# A nanobody against a mycobacterial TOBE domain protein

The surface this nanobody covers, on a TOBE domain protein from Mycobacterium, is made of short strands and the loops beside them. It mixes exposed hydrophobic side chains, including a tryptophan, with glycines and charged residues. Every structure and outcome here is a model-based prediction, and none has been checked by experiment.

Target sequence: MAGFIGSPAMNLFTLPLVDSAVSLGDWPVAVPREIAGAAGEVVVGVRPEHFEVGGLGVEMEVDVVEELGADAYLYGRITGSGKVIDAPIVARADGRNPPARGSRVRLHPEPGHVHFFGVDGRRLC

Starting nanobody: QVQLVESGGGLVQAGGSLRLSCAASGSISNALIIGWYRQAPGKQRELVAAIPRGGRTQYADSVKGRFTLSRDNAKNTVYLQMNSLKPEDTAVYYCNVLQYENYWGQGTQVTVSS

Residues are numbered sequentially along each chain, not by an antibody scheme. At the start, binder L32, I33, P52 and L98 lie against a target patch formed by A21, W27, P28 and A30. Binder L47 and Q58 reach from target W27 toward L56, and binder Y37 rests on target P111. All mutations are in the binder. Each mutant is made from, and compared with, the working design, meaning the best one so far.

## CDR2 and the edge near target P111

Q: What happens with R53→H + Q58→T, both in CDR2?

A: The mutant scores far below the starting design and has no reliable docked position. Binder R53 only grazed target D19 and P28, whereas Q58 lay against target W27, L56 and R106 and hydrogen-bonded to the G57 backbone. Threonine may be too short to do the same, though the two mutations cannot be separated.

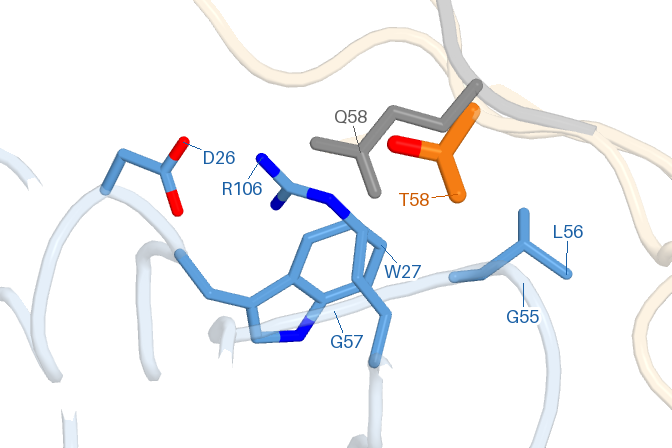
Q58→T laid onto the earlier pose near target W27, L56, G57 and R106, with the old side chain gray, the new one orange and target residues blue. Here and below, any dashes link polar atoms that lie close in one sampled model; the text counts only contacts that most of the models share.

Q: How does N102→D, in CDR3, compare?

A: It scores above the starting design and becomes the working design. Both asparagine and aspartate just brush target P111. The mutation adds a negative charge with little change of shape, but the contacts do not explain the gain.

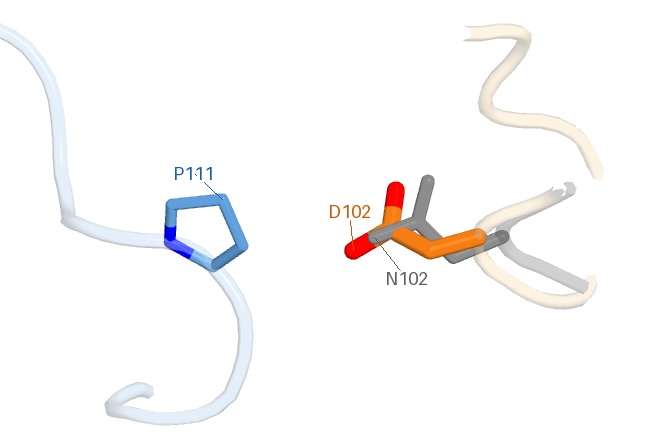
N102→D beside target P111.

Q: What does A50→L do in CDR2?

A: This mutant scores far below the working design, and its placement becomes uncertain. Binder A50 lightly touched target W27 and L56, which binder L47 and Q58 also contact. Leucine probably crowds a space already well filled, so a hydrophobic neighborhood need not welcome a larger hydrophobic side chain.

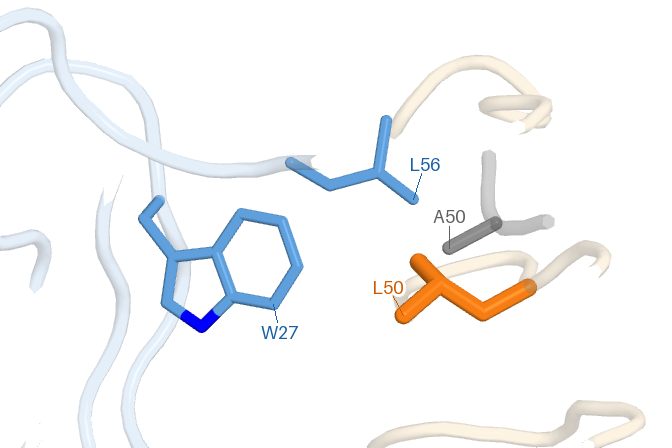
A50→L beside target W27 and L56.

## CDR3 near target R33, and the neighboring loops

Q: What follows from L32→G in CDR1 + Y100→F in CDR3?

A: The pair scores far below the working design, with no dependable pose. Binder L32 covered target A21, P28 and A30, and Y100 leaned on target R33. Glycine removes a whole hydrophobic side chain while phenylalanine removes only a hydroxyl, making L32→G the likelier cause, though neither is tried alone.

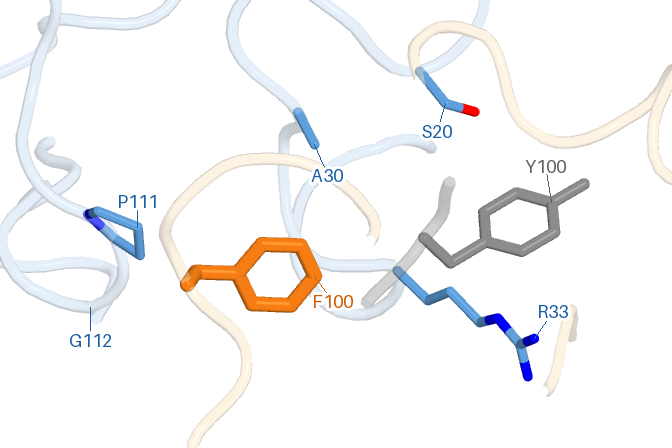
Y100→F laid onto the earlier pose near target S20, A30 and R33.

Q: And R53→W + Y100→D?

A: The result scores far below the working design. Binder W53 merely skims target P28, and the slight contact R53 had with target D19 is gone. Binder D100 hardly reaches target R33, against which tyrosine had rested. An opposite charge looks attractive beside arginine, but may not replace the broad face of a ring.

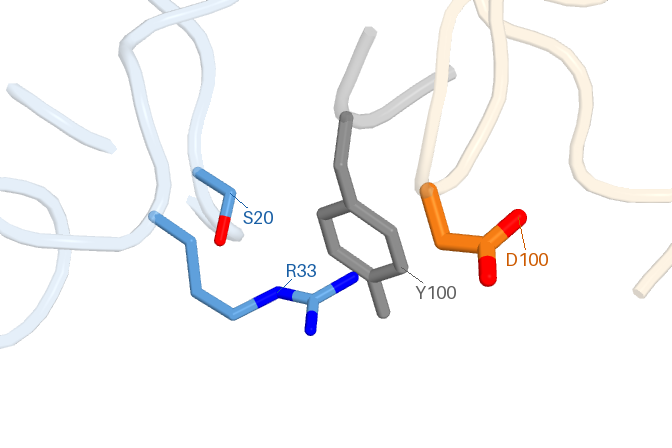
Y100→D near target S20 and R33.

Q: Where does P52→A + Y100→R land?

A: It scores far below the working design and cannot be placed with confidence. Binder P52 sat against target W27 and P28, and alanine offers less surface and less backbone rigidity. Arginine at binder position 100 would also bring a positive charge toward target R33. Either change could be responsible.

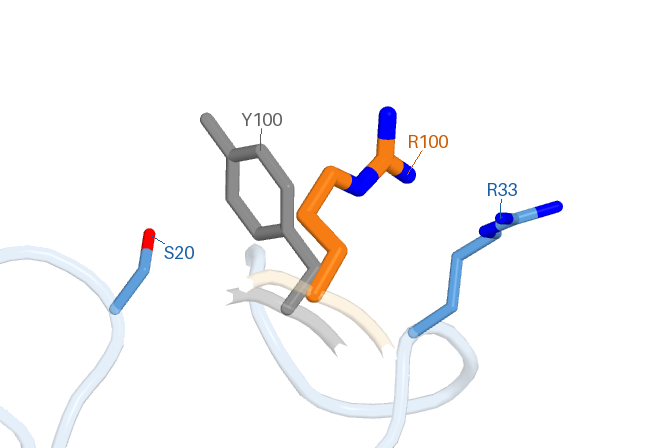
Y100→R near target S20 and R33.

Q: What is the effect of I33→Y in CDR1 + Y100→S?

A: This combination scores far below the working design. Binder Y33 still meets target W27 and P28, as isoleucine did, but its neighbor L32 loses target A21 and A30. Binder S100 gives up target R33 and only grazes S20. The larger ring may displace CDR1, although the loss of Y100 could matter as much.

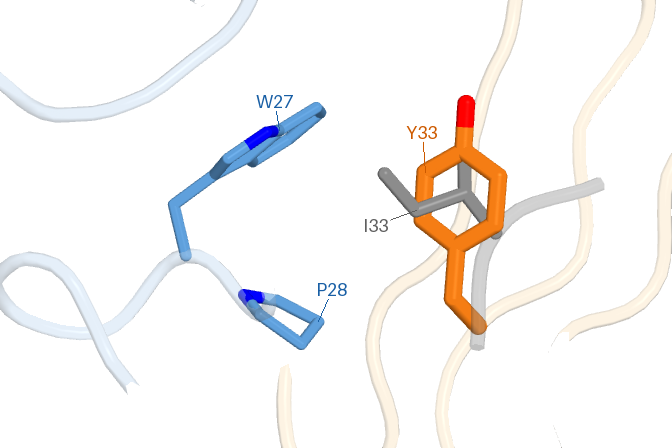
I33→Y against target W27 and P28.

Q: How does Q58→N + Y100→T fare?

A: It scores far below the working design, and no trustworthy pose emerges. Asparagine keeps the amide of binder Q58 but is one carbon shorter, perhaps too short to bond to target G57 while covering W27, L56 and R106. Threonine also removes the ring that met target R33, so the cause remains open.

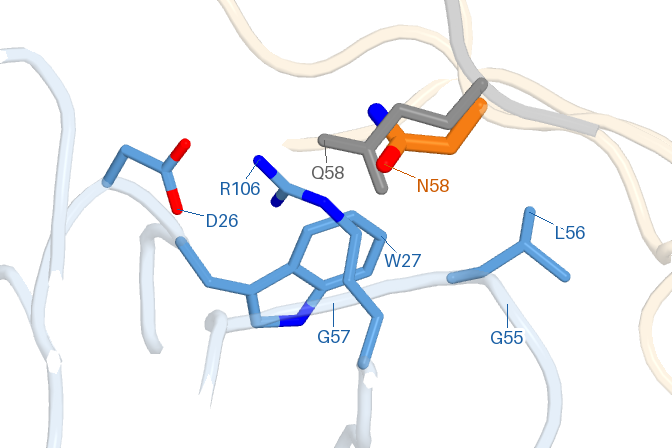
Q58→N laid onto the earlier pose near target W27, L56, G57 and R106.

## CDR2 and the rim of the interface

Q: What comes of R56→K in CDR2 + E101→R in CDR3?

A: The mutant scores above the working design and replaces it, with N102→D retained. Neither binder position contacts the target consistently, before or after. One mutation keeps a positive charge and the other reverses a negative one. An effect on loop shape or overall electrostatics is possible, but the contacts offer no explanation.

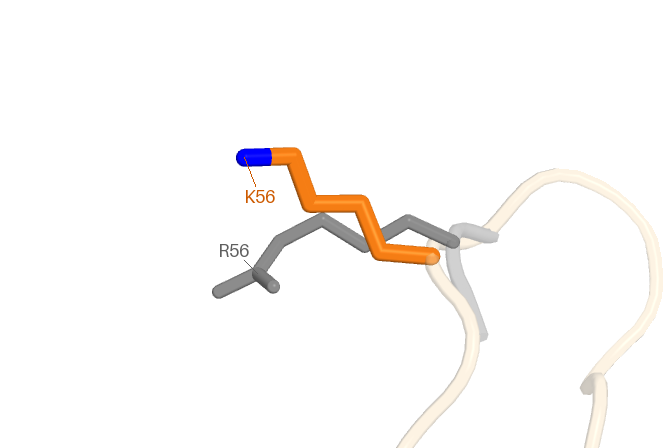
R56→K, with no target residue close enough to be drawn.

Q: What about P52→T + Y59→H, both in CDR2?

A: Together they score below the working design. Binder T52 keeps proline's contacts with target W27 and P28, and H59 brushes target G55 and L56 as tyrosine did. Between them in sequence, however, binder Q58 loses target R106. This suggests a small shift in the loop, which either mutation might cause.

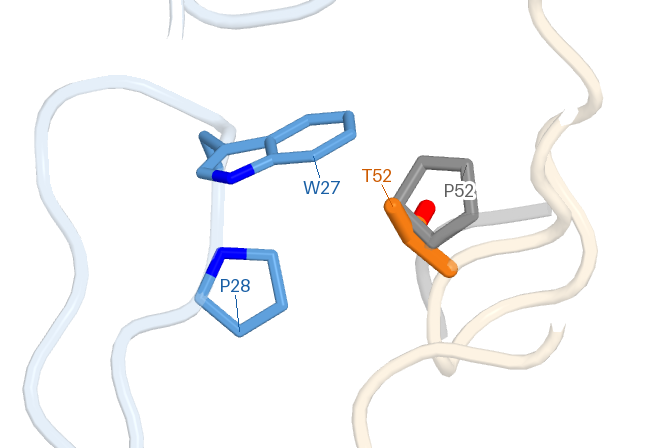
P52→T against target W27 and P28.

Q: How does I33→Y + Q58→K turn out?

A: It scores far below the working design, without a well-defined pose. Tyrosine again adds bulk where binder I33 met target W27 and P28. Lysine has the length of Q58 and more, but lacks its amide and would put a positive charge near target R106. Both are plausible liabilities.

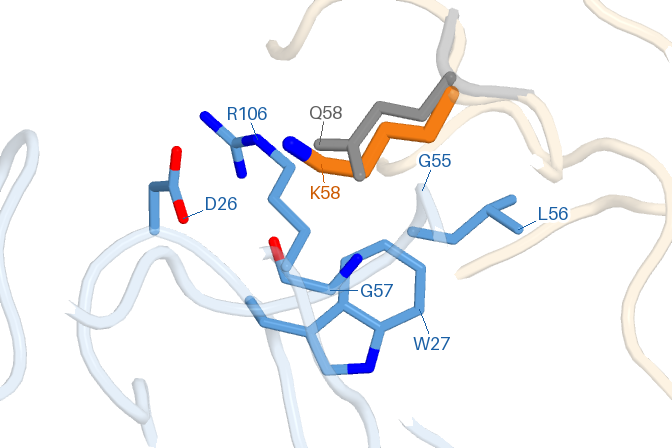
Q58→K laid onto the earlier pose near target W27, L56, G57 and R106.

Q: What happens with A31→V in CDR1 + Y59→L in CDR2?

A: This pair scores above the working design, and both mutations are carried forward. Binder position 31 has no lasting target contact as alanine or valine, and L59 touches target G55 and L56 only lightly, like the tyrosine before it. The contacts do not show why the pair helps or which mutation matters.

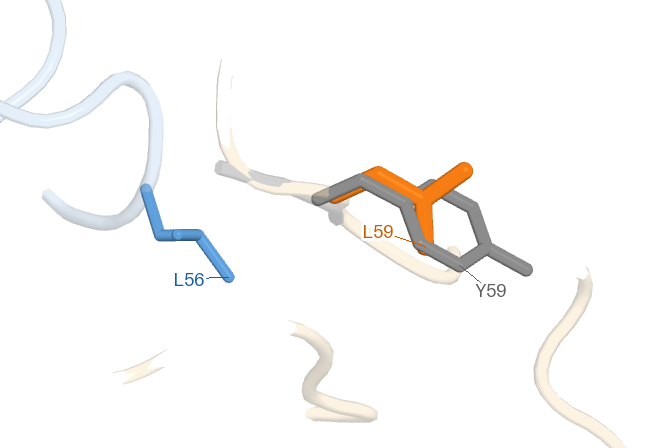
Y59→L beside target L56.

## The target strand from W27 to A30

Q: What does P52→V + L98→Y do?

A: The mutant scores below the working design. Binder V52 preserves the contacts with target W27 and P28. In CDR3, L98 rested on target A30, while Y98 also reaches V29 and hydrogen-bonds to the A30 backbone. Added contacts thus do not guarantee a better design. Losing proline's rigidity or accommodating the tyrosine may cost more than they return.

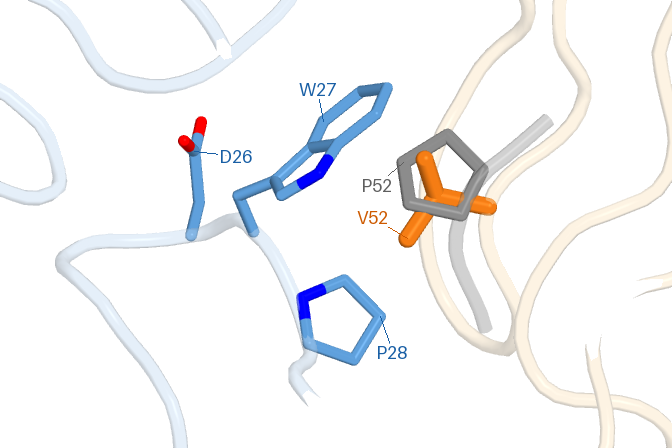
P52→V near target D26, W27 and P28.

Q: And L59→F + L98→Y?

A: This version scores far below the working design. Binder Y98 makes the same new contacts with target V29 and A30, and F59, like leucine, only skims target G55 and L56. Binder E46 is no longer close to target E52, which should ease a repulsion. The contacts do not account for so large a drop.

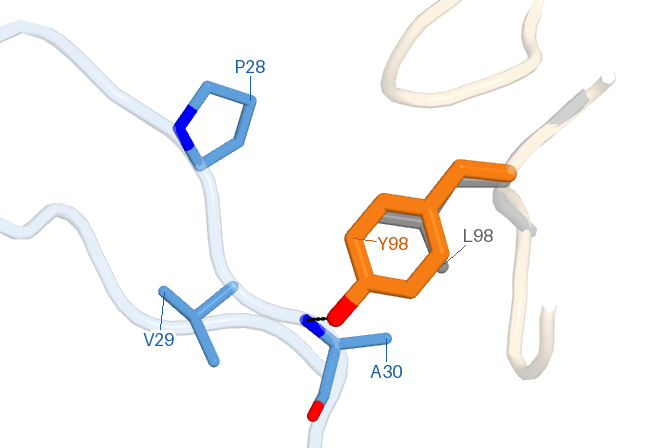
L98→Y beside target P28, V29 and A30.

Q: How does I33→R compare on its own?

A: It scores below the working design. The binder's new arginine still lies on target W27, but trades isoleucine's packing on P28 for a hydrogen bond to that residue's backbone. Binder A50 settles against target W27, while binder P52 loses W27 and binder W104 loses target P111. The long, charged side chain appears to disturb the fit well beyond its own position.

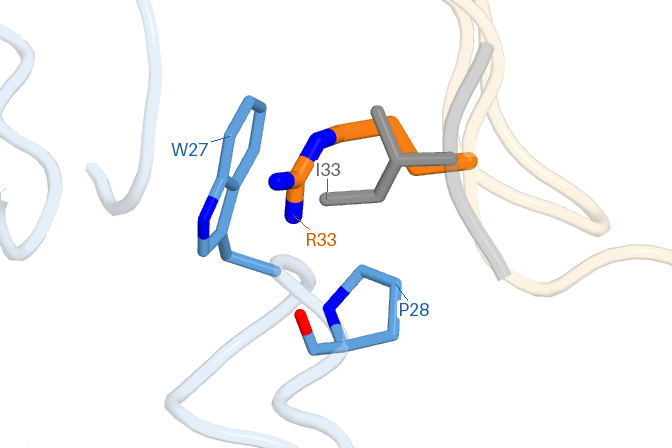
I33→R beside target W27 and P28.

Q: What follows from Q58→G + L98→Y?

A: The pair scores far below the working design and finds no convincing pose. Glycine removes the binder side chain that spanned target W27, L56 and R106, while tyrosine replaces the leucine on target A30. Both other L98→Y mutants kept a pose, which points toward Q58→G without isolating it.

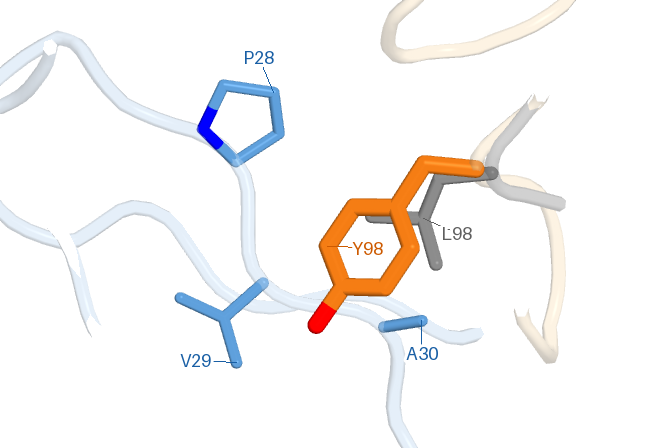
L98→Y laid onto the earlier pose near target P28, V29 and A30.

Q: Where does I33→G + L98→Q land?

A: It scores far below the working design. Binder G33 has no steady hold on the target, leaving isoleucine's contacts with W27 and P28 unreplaced, and binder L32 loses P28 too. Binder Q98 still meets target A30, though with a more polar side chain. Lost hydrophobic cover by CDR1 is the likelier explanation.

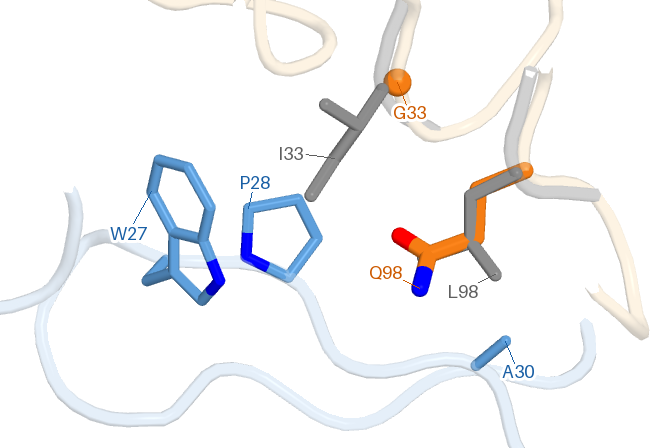
L98→Q and I33→G near target W27, P28 and A30.

## The whole interface

The best design overall is the one produced by A31→V + Y59→L, which also carries N102→D, R56→K and E101→R. It scores far above the starting design, and its interface is predicted with confidence.

Final nanobody: QVQLVESGGGLVQAGGSLRLSCAASGSISNVLIIGWYRQAPGKQRELVAAIPRGGKTQLADSVKGRFTLSRDNAKNTVYLQMNSLKPEDTAVYYCNVLQYRDYWGQGTQVTVSS

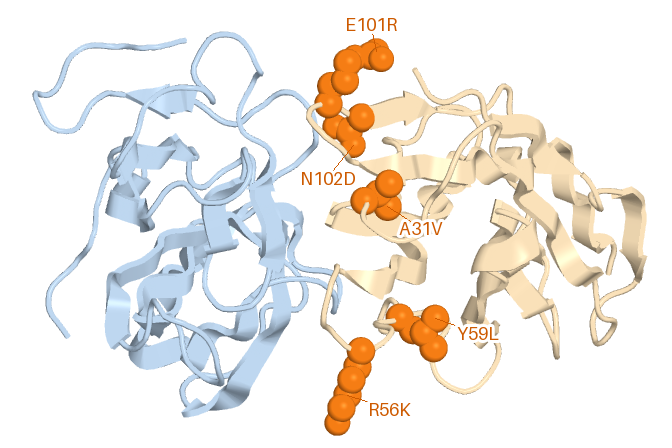
The final complex, with the target pale blue, the binder pale orange and the side chains that differ from the start as orange spheres.

The predictions favor a snug hydrophobic cover over target W27, P28 and A30. In the binder, that means leucine at 32 and 98, compact, branched isoleucine at 33, proline at 52 and a small residue at 50. Framework L47 extends the cover to target L56 and H108, and binder Y37 and W104 rest on target P111, though these three are never varied.

They also favor glutamine at binder position 58, which combines packing on target W27, L56 and R106 with a hydrogen bond to the G57 backbone, and tyrosine at 100 against target R33. Every mutant altering either scores far below the working design, but always with a second mutation present. Binder D61 adds a backbone-to-backbone hydrogen bond with target G54, while binder E46 remains near the like charge of target E52.

The predictions argue against extra bulk at binder position 50 and arginine at 33 and, less directly, against tyrosine at 33 or 98 and glycine in place of a contacting side chain. All the retained mutations lie where contact is slight or absent, so the favored approach is to preserve the central contacts and vary the rim.